# Fitting a nanobody to a FeoA-like domain

How can a binder cover exposed hydrophobic side chains while also satisfying the polar groups among them? That is the problem at this site on a ferrous iron transporter FeoA-like domain-containing protein from Pseudomonadota, where helices, strands and loops present a chemically mixed surface.

Target sequence: MSEEAEIESDIGKIYRILSLRKCPLSQRVSLYTRGIIPGKEIRLRQISPLGDPLIVEINQQTFAINRDMWSCFDLEECRS

Starting nanobody (VHH): QVQLVESGGGLVQAGGSLRLSCAASGFSIRNATAHWYRQAPGKEREWVAAISSSGGSTHYADSVKGRFTISRDNAKNTVYLQMNSLKPEDTAVYYCNVWARLDPYISMVYWGQGTQVTVSS

Predicted structure:
């Protein structure tokens, strides 16, 4: 509940990926394969109506990723 | 060339029925989850229904439960929305939305262009 509300407040914000070190290796490999890597900007576009997965945009492409994957990103907000 | 094309919309009187189709091309929906969304004039896009890749699990927004049925035919690469007991409040552009799995963690998200449904009183 509160974690879902916290993520909803992040909708529309743009972040820079600082690190993926907290992501398990298999998830990190999947992200790197799609070009989702440190230094890239990622925007949280919306949350699935069932609360998972999250819909994100990177390099003008739209992906669905699990909530667990989002929580393991080290992010810095780019715009205020 | 990935494309989702909705069809089956139109004008119908309240109490009537319509069946929407969403035909996918350029990829297989076999391992994809599918959704219908709708957007009424002046309103935000609203989720309507979801169906699992196998078709074994379906979910509906409260506003359409008991009236709408989502289904799929993987052999025809097509998703359907059967809409019964239509109300003027159902008037909207209906969008097909498909999450095509790339690996266990990430799916590619595709949207159709939408089909208009107008329900007259």
């Amino acid at each position: 509940m509160s974690e879902e509300a916290e993520i909803e407040s992040d909708i529309g914000k743009i972040y820079r990926i600082l690190s993926l070190r907290k992501c398990p290796l298999s998830q990190r490999v999947s992200l790197y394969t799609r070009g989702i890597i440190p230094g890239k900007e990622i925007r949280l576009r919306q949350i699935s109506p069932l609360g998972d997965p999250l819909i994100v945009e990177i390099n003008q492409q739209t992906f669905a990723i699990n909530r667990d994957m989002w929580s393991c990103f080290d992010l810095e907000e780019c715009r205020s | 060339q990935v494309q989702l094309v909705e069809s089956g919309g139109g004008l119908v009187q309240a109490g009537g029925s319509l069946r929407l189709s969403c035909a996918a091309s350029g990829f297989s929906i076999r391992n994809a989850t599918a959704h219908w969304y709708r957007q009424a004039p002046g309103k935000e896009r609203e989720w309507v229904a979801a169906i699992s890749s196998s078709g074994g699990s379906t979910h509906y927004a409260d506003s359409v439960k008991g009236r709408f049925t989502i289904s799929r035919d993987n052999a025809k690469n097509t998703v359907y929305l059967q809409m019964n007991s239509l109300k003027p409040e159902d008037t909207a552009v209906y969008y097909c939305n498909v999450w095509a799995r790339l690996d266990p963690y990430i799916s590619m998200v595709y949207w159709g262009q939408g089909t208009q449904v107008t329900v007259s009183s």

Numbering runs sequentially along each chain, not by an antibody scheme. Structures and outcomes alike are predictions, plausible guesses that no experiment has checked.

The nanobody initially binds in the model mostly through its CDR3 loop, which spans the target's helical face (S26, Q27, S30, L31, R34, M69) and strands (I55, T62 to I65). Binder W47 and H59 meet the target's loop residues P49 and L50. Every swap is in the binder, and each mutant is compared with the baseline, the leading design at that point.

## 1. W99F+M108G

Problem: What happens when W99F+M108G shrinks two CDR3 side chains?

Solution: The mutant outperforms the start by a wide margin in silico and becomes the baseline. F99 keeps tryptophan's contacts with target P53 and I55 but trades S48 for A64. M108 lay against target F63, whereas G108 only grazes T62. Binder Y105 gains target S30, and binder V109 loses its backbone hydrogen bond to T62. Less bulk or more flexibility may help the loop settle, but neither swap can be credited alone.

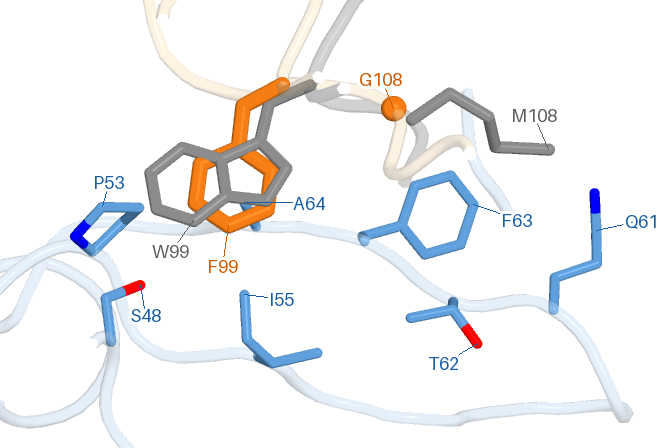
W99F+M108G near target S48, P53, I55, T62, F63 and A64, with old side chains gray, new ones orange and target residues blue. Dashes in these pictures mark polar contacts in a single prediction; the description keeps to bonds found in a majority of the models.

## 2. S52R

Problem: How does S52R, a long, charged side chain in CDR2, fare?

Solution: The calculation favors it, and it joins the baseline. Serine had no lasting contact, while arginine reaches target L50, probably using its hydrocarbon stem. Binder A50 now also meets L50, and binder F99 touches target S48, suggesting a closer fit around this target loop.

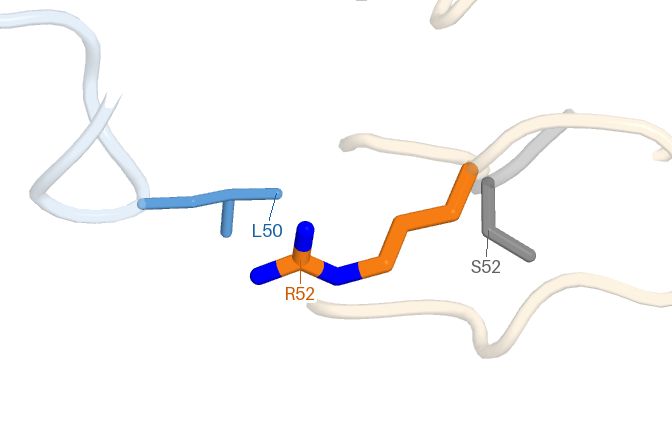
S52R beside target L50.

## 3. Y105S+V109T

Problem: What follows from Y105S+V109T, which puts small hydroxyl-bearing residues at two CDR3 positions?

Solution: The mutant is strongly disfavored by the calculation, so the baseline stands. Y105 hydrogen-bonded to target S26 and covered Q27, S30 and M69; V109 rested on target I55, T62, F63 and A64. The mutant cannot be placed reliably. Removing a ring and making a hydrophobic contact polar could both contribute.

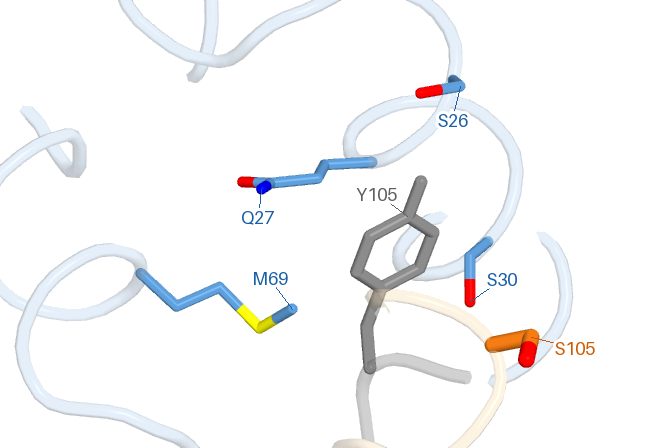
Y105S with target S26, Q27, S30 and M69.

## 4. R52S+V109P

Problem: R52S+V109P restores the CDR2 serine and puts proline in CDR3. What results?

Solution: It underperforms badly in silico and is dropped. No dependable binding arrangement emerges to replace R52 on target L50 and V109 on the target's strands. Reverting position 52 presumably costs something, and proline, which restricts the backbone and lacks an amide hydrogen, may fit poorly beside a strand.

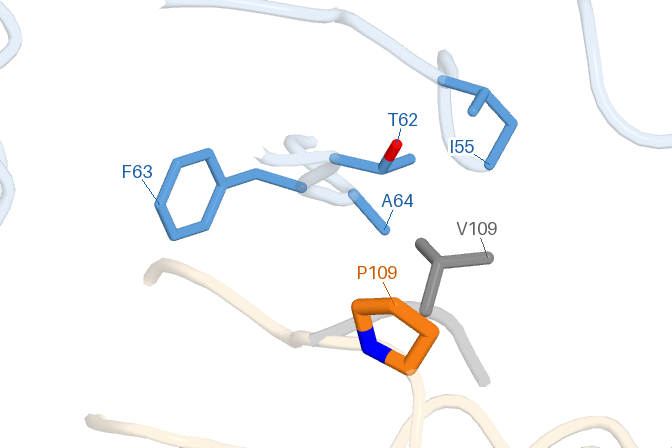
V109P with target I55, T62, F63 and A64.

## 5. R52Y+I106V

Problem: How does R52Y+I106V, adding a ring in CDR2 and trimming a carbon in CDR3, compare?

Solution: The calculation heavily disfavors the pair, leaving the baseline unchanged. Y52 still touches target L50, but the contacts of binder A50 with L50 and binder F99 with target S48 disappear. V106 retains target R34, F63 and I65 while losing isoleucine's reach to S30, L31 and M69. An underfilled hydrophobic patch is a plausible cause, though the tyrosine may share the blame.

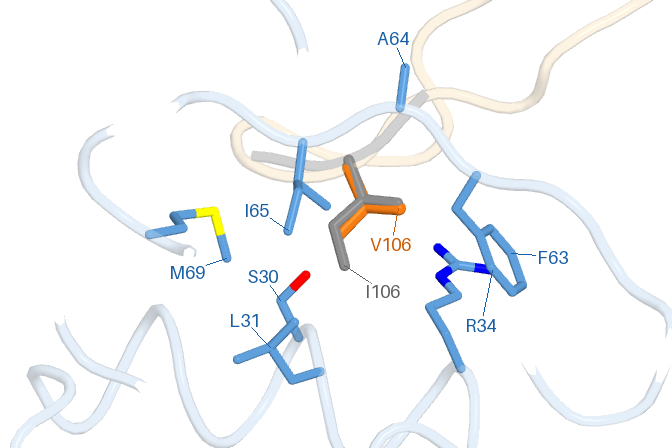
I106V among target S30, L31, R34, F63, I65 and M69.

## 6. Y105L

Problem: What does Y105L, from aromatic to aliphatic, do in CDR3?

Solution: Leucine underperforms tyrosine in silico and is not kept. It still meets target Q27 and M69, but loses S30 and all contact with S26, including the hydrogen bond. Hydrophobicity alone seems insufficient, though this mutant cannot distinguish the ring's role from the hydroxyl's.

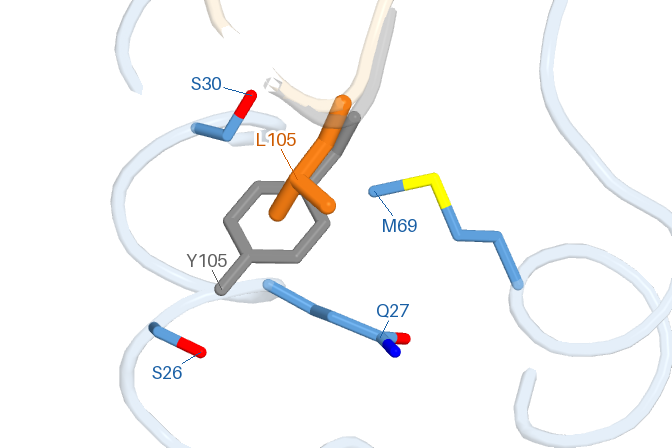
Y105L with target S26, Q27, S30 and M69.

## 7. I106E

Problem: What is the effect of I106E, a negative charge in CDR3?

Solution: This swap is sharply disfavored by the calculation and discarded. Isoleucine sat among target L31, F63, I65 and M69, with S30 and R34 alongside; with glutamate, the model finds no trustworthy complex. Despite the nearby arginine, stripping water from a carboxylate in such oily surroundings is probably too costly.

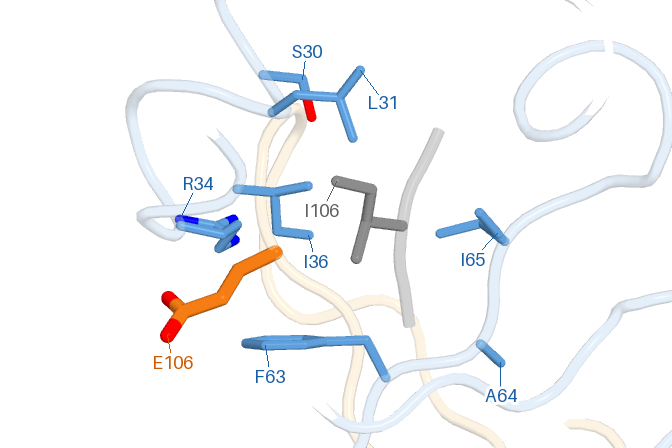
I106E laid onto the earlier design's pose, with target S30, L31, R34, F63 and I65.

## 8. Y105W

Problem: How does Y105W, a larger ring system in CDR3, fare?

Solution: The mutant roughly ties the baseline in silico, so tyrosine stays. Tryptophan covers the same target residues, S26, Q27, S30 and M69, without the hydrogen bond to S26. This suggests that a broad aromatic face matters more than that bond.

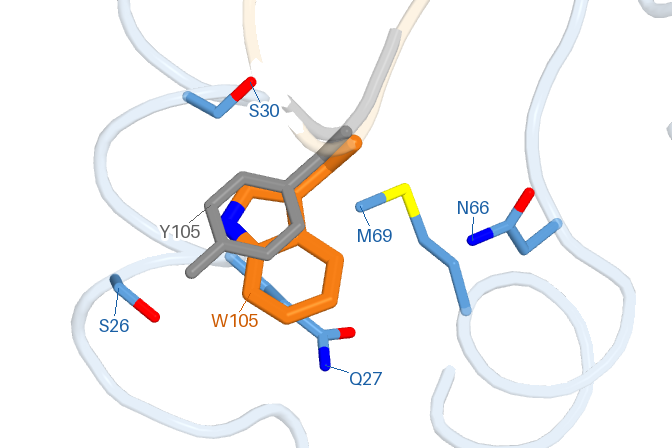
Y105W with target S26, Q27, S30 and M69.

## 9. D103S

Problem: What happens when D103S replaces a CDR3 acid with a small neutral residue?

Solution: The calculation disfavors it by a large margin, and aspartate stays. D103 formed a salt bridge with target R34 and a hydrogen bond with target S30; serine only brushes them. Binder Y105 also loses S30. The carboxylate appears to anchor this stretch of CDR3 to the helix.

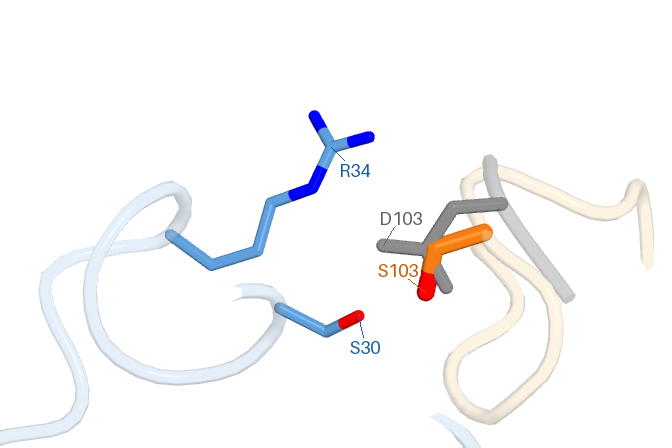
D103S with target S30 and R34.

## 10. R52S+Y105F

Problem: R52S+Y105F shortens a CDR2 side chain and removes a CDR3 hydroxyl. How does it compare?

Solution: It underperforms in silico and is set aside. F105 keeps tyrosine's footprint, minus the hydrogen bond to target S26. S52 no longer reaches target L50, and binder H35, A50 and F99 lose target P49, L50 and S48, respectively. Since mutant 2 showed arginine's benefit, the reversion is the likelier cause.

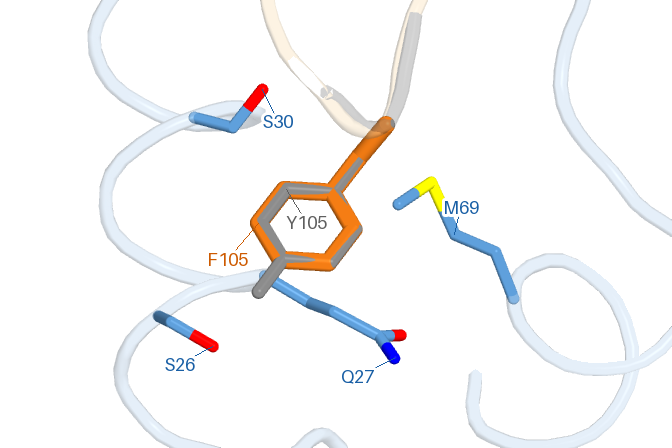
Y105F with target S26, Q27, S30 and M69.

## 11. F99I+Y105S

Problem: What comes of F99I+Y105S, which replaces two CDR3 rings?

Solution: The pair is disfavored by the calculation, and the baseline holds. I99 keeps target P53 but loses S48 and I55. S105 merely skims target Q27, S30, A64 and M69, without bonding to S26. Binder L102 also loses its backbone hydrogen bond to target R34. Both replacements probably cover too little surface, although their effects cannot be separated.

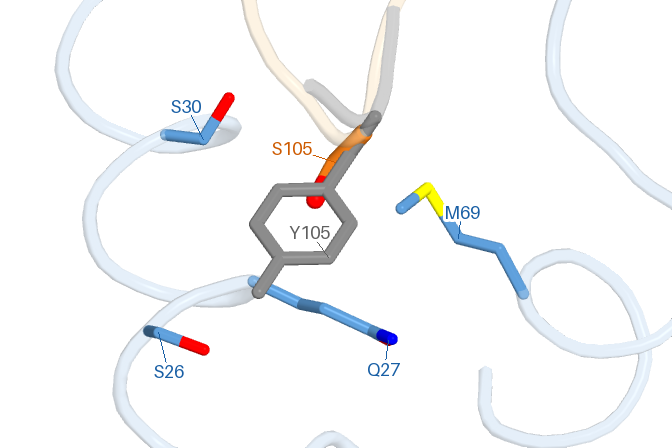
Y105S with target S26, Q27, S30 and M69.

## 12. L102V

Problem: How does L102V, a shorter hydrophobic residue in CDR3, perform?

Solution: Valine underperforms in silico, so leucine remains. The contact with target R34 survives, including the backbone hydrogen bond, but the one with target F63 is lost. Leucine's extra length seems necessary to span both.

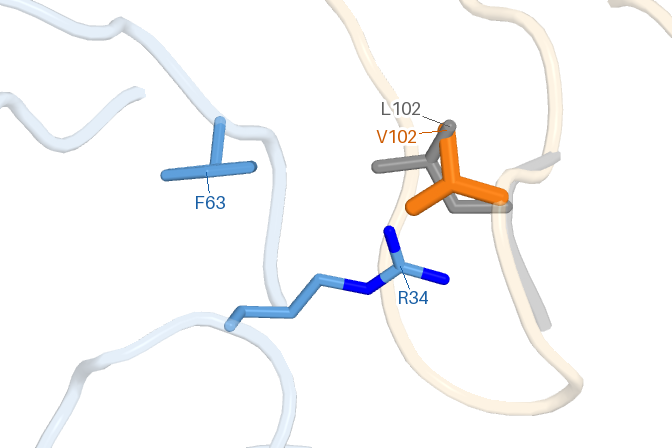
L102V with target R34 and F63.

## 13. Y105K+S107M

Problem: What do two long, flexible CDR3 side chains, Y105K+S107M, bring?

Solution: The mutant underperforms severely in silico and is not adopted. K105 retains target Q27 and M69 but gives up S26 and S30. M107 preserves serine's backbone hydrogen bond with target A64 and adds packing against P53 and A64. Losing the ring probably hurts, as with leucine, but whether methionine adds to the penalty is unresolved.

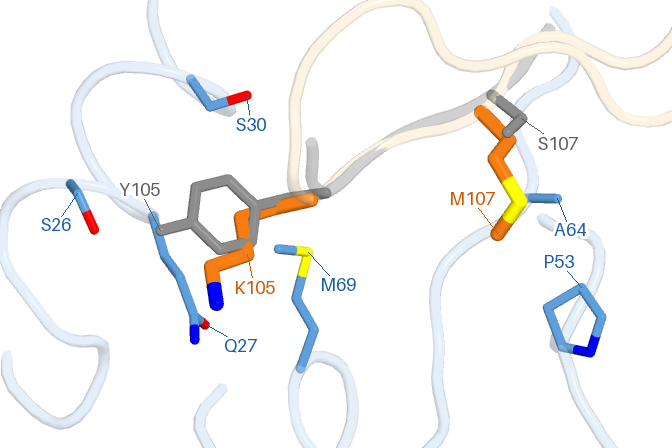
Y105K+S107M with target S26, Q27, S30, P53, A64 and M69.

## 14. F99Y

Problem: What is the effect of F99Y, which adds a hydroxyl to a CDR3 ring?

Solution: Tyrosine is favored by the calculation and enters the baseline. It touches target S48, P53 and I55, just as phenylalanine did, and no new hydrogen bond appears. The contacts do not explain the gain.

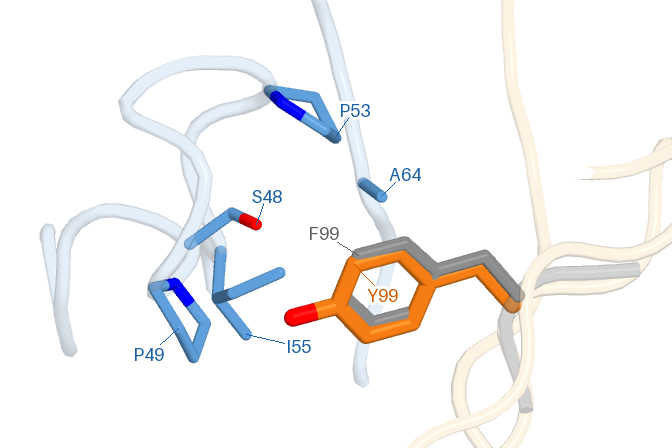
F99Y with target S48, P49, P53, I55 and A64.

## 15. R52N

Problem: How does R52N, a shorter, neutral residue in CDR2, fare?

Solution: The calculation disfavors asparagine, so arginine is retained. N52 fails to maintain arginine's contact with target L50. Like serine, it is probably too short.

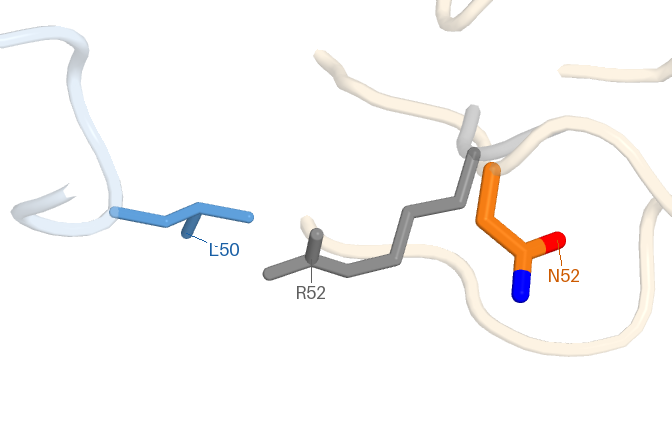
R52N beside target L50.

## 16. V109Y

Problem: What happens when V109Y enlarges a CDR3 side chain?

Solution: This mutant underperforms in silico, and valine stays. Tyrosine gains a hydrogen bond to target Q46 and keeps I55 and T62, while binder H35 picks up target L50. However, valine's contacts with target F63 and A64 vanish. A compact fit against the strand appears to be worth more than these additions.

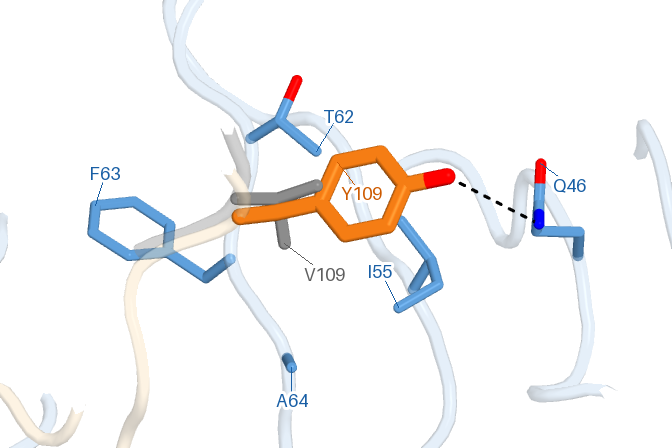
V109Y with target Q46, I55, T62, F63 and A64.

## 17. Y105F

Problem: What does Y105F, removing the CDR3 hydroxyl, do by itself?

Solution: The two designs are about level in silico, and the baseline is unchanged. Phenylalanine loses the hydrogen bond to target S26 yet still covers S26, Q27, S30 and M69. The hydroxyl thus looks dispensable, which supports blaming R52S in mutant 10.

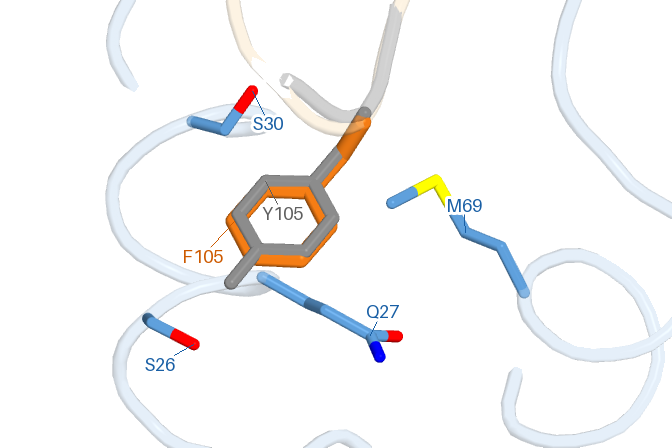
Y105F with target S26, Q27, S30 and M69.

## 18. D103N+G108L

Problem: How does D103N+G108L, neutralizing one CDR3 residue and enlarging another, compare?

Solution: The calculation strongly disfavors it, and neither swap is kept. N103 still hydrogen-bonds to target S30 but cannot form the salt bridge with R34. L108 leans on target F63, where glycine only grazed T62. Binder L102 loses F63 and its backbone bond to R34, and binder Y105 loses its bond to S26. New hydrogen bonds, from binder Y37 to target Q46 and between the backbones of binder Y105 and target N66, do not compensate. The missing charge fits the D103S result, but leucine may also displace the loop.

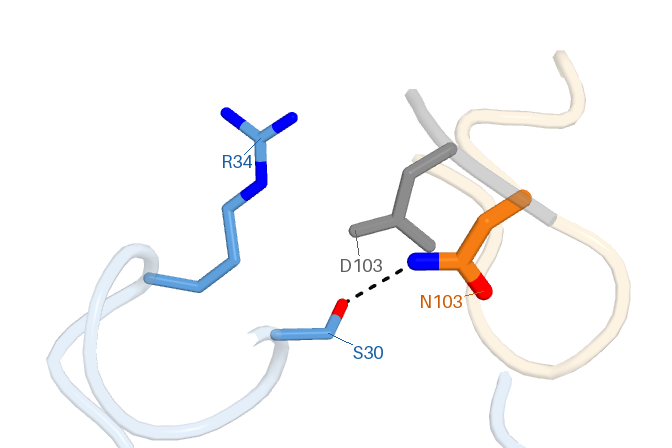
D103N with target S30 and R34.

## The overall best design

Mutant 14, carrying S52R+W99Y+M108G relative to the start, is the best design. It far outperforms the starting nanobody in silico, and its interface is predicted with confidence.

Final sequence: QVQLVESGGGLVQAGGSLRLSCAASGFSIRNATAHWYRQAPGKEREWVAAIRSSGGSTHYADSVKGRFTISRDNAKNTVYLQMNSLKPEDTAVYYCNVYARLDPYISGVYWGQGTQVTVSS

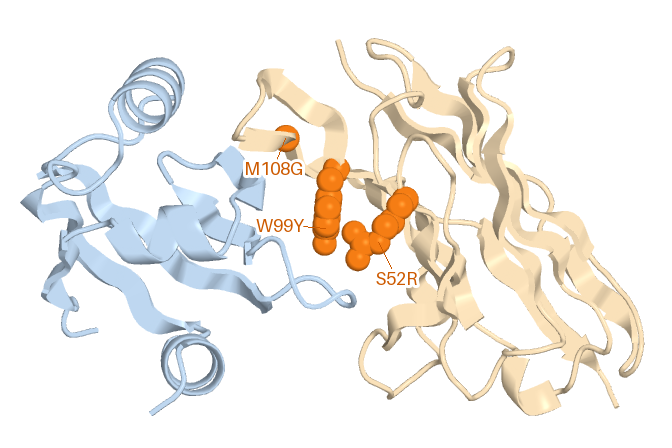
The whole final complex, with the target pale blue, the binder pale orange and side chains that differ from the start as orange spheres.

## What this target wants

On the target's helical face, the predictions favor aspartate at binder position 103, paired with R34 and S30, and isoleucine at 106, filling the patch around L31, F63, I65 and M69. Position 105 needs an aromatic ring, with tyrosine, phenylalanine and tryptophan about equal. Leucine at 102 spans target R34 and F63.

Along the target's strands, they favor compact valine at binder position 109, while binder S107 supplies a backbone hydrogen bond to A64. Glycine at 108 belongs to the best design, though it is never tested alone. At the target's loop, they favor tyrosine at binder position 99 over S48, P53 and nearby I55, and arginine at 52 reaching L50, alongside binder H35, W47, A50 and H59.

The predictions argue against neutralizing 103, charging 106, removing the ring at 105, shortening 52 or 102, and putting tyrosine at 109. Here, a new hydrogen bond is not expected to make up for lost hydrophobic fit or a lost salt bridge.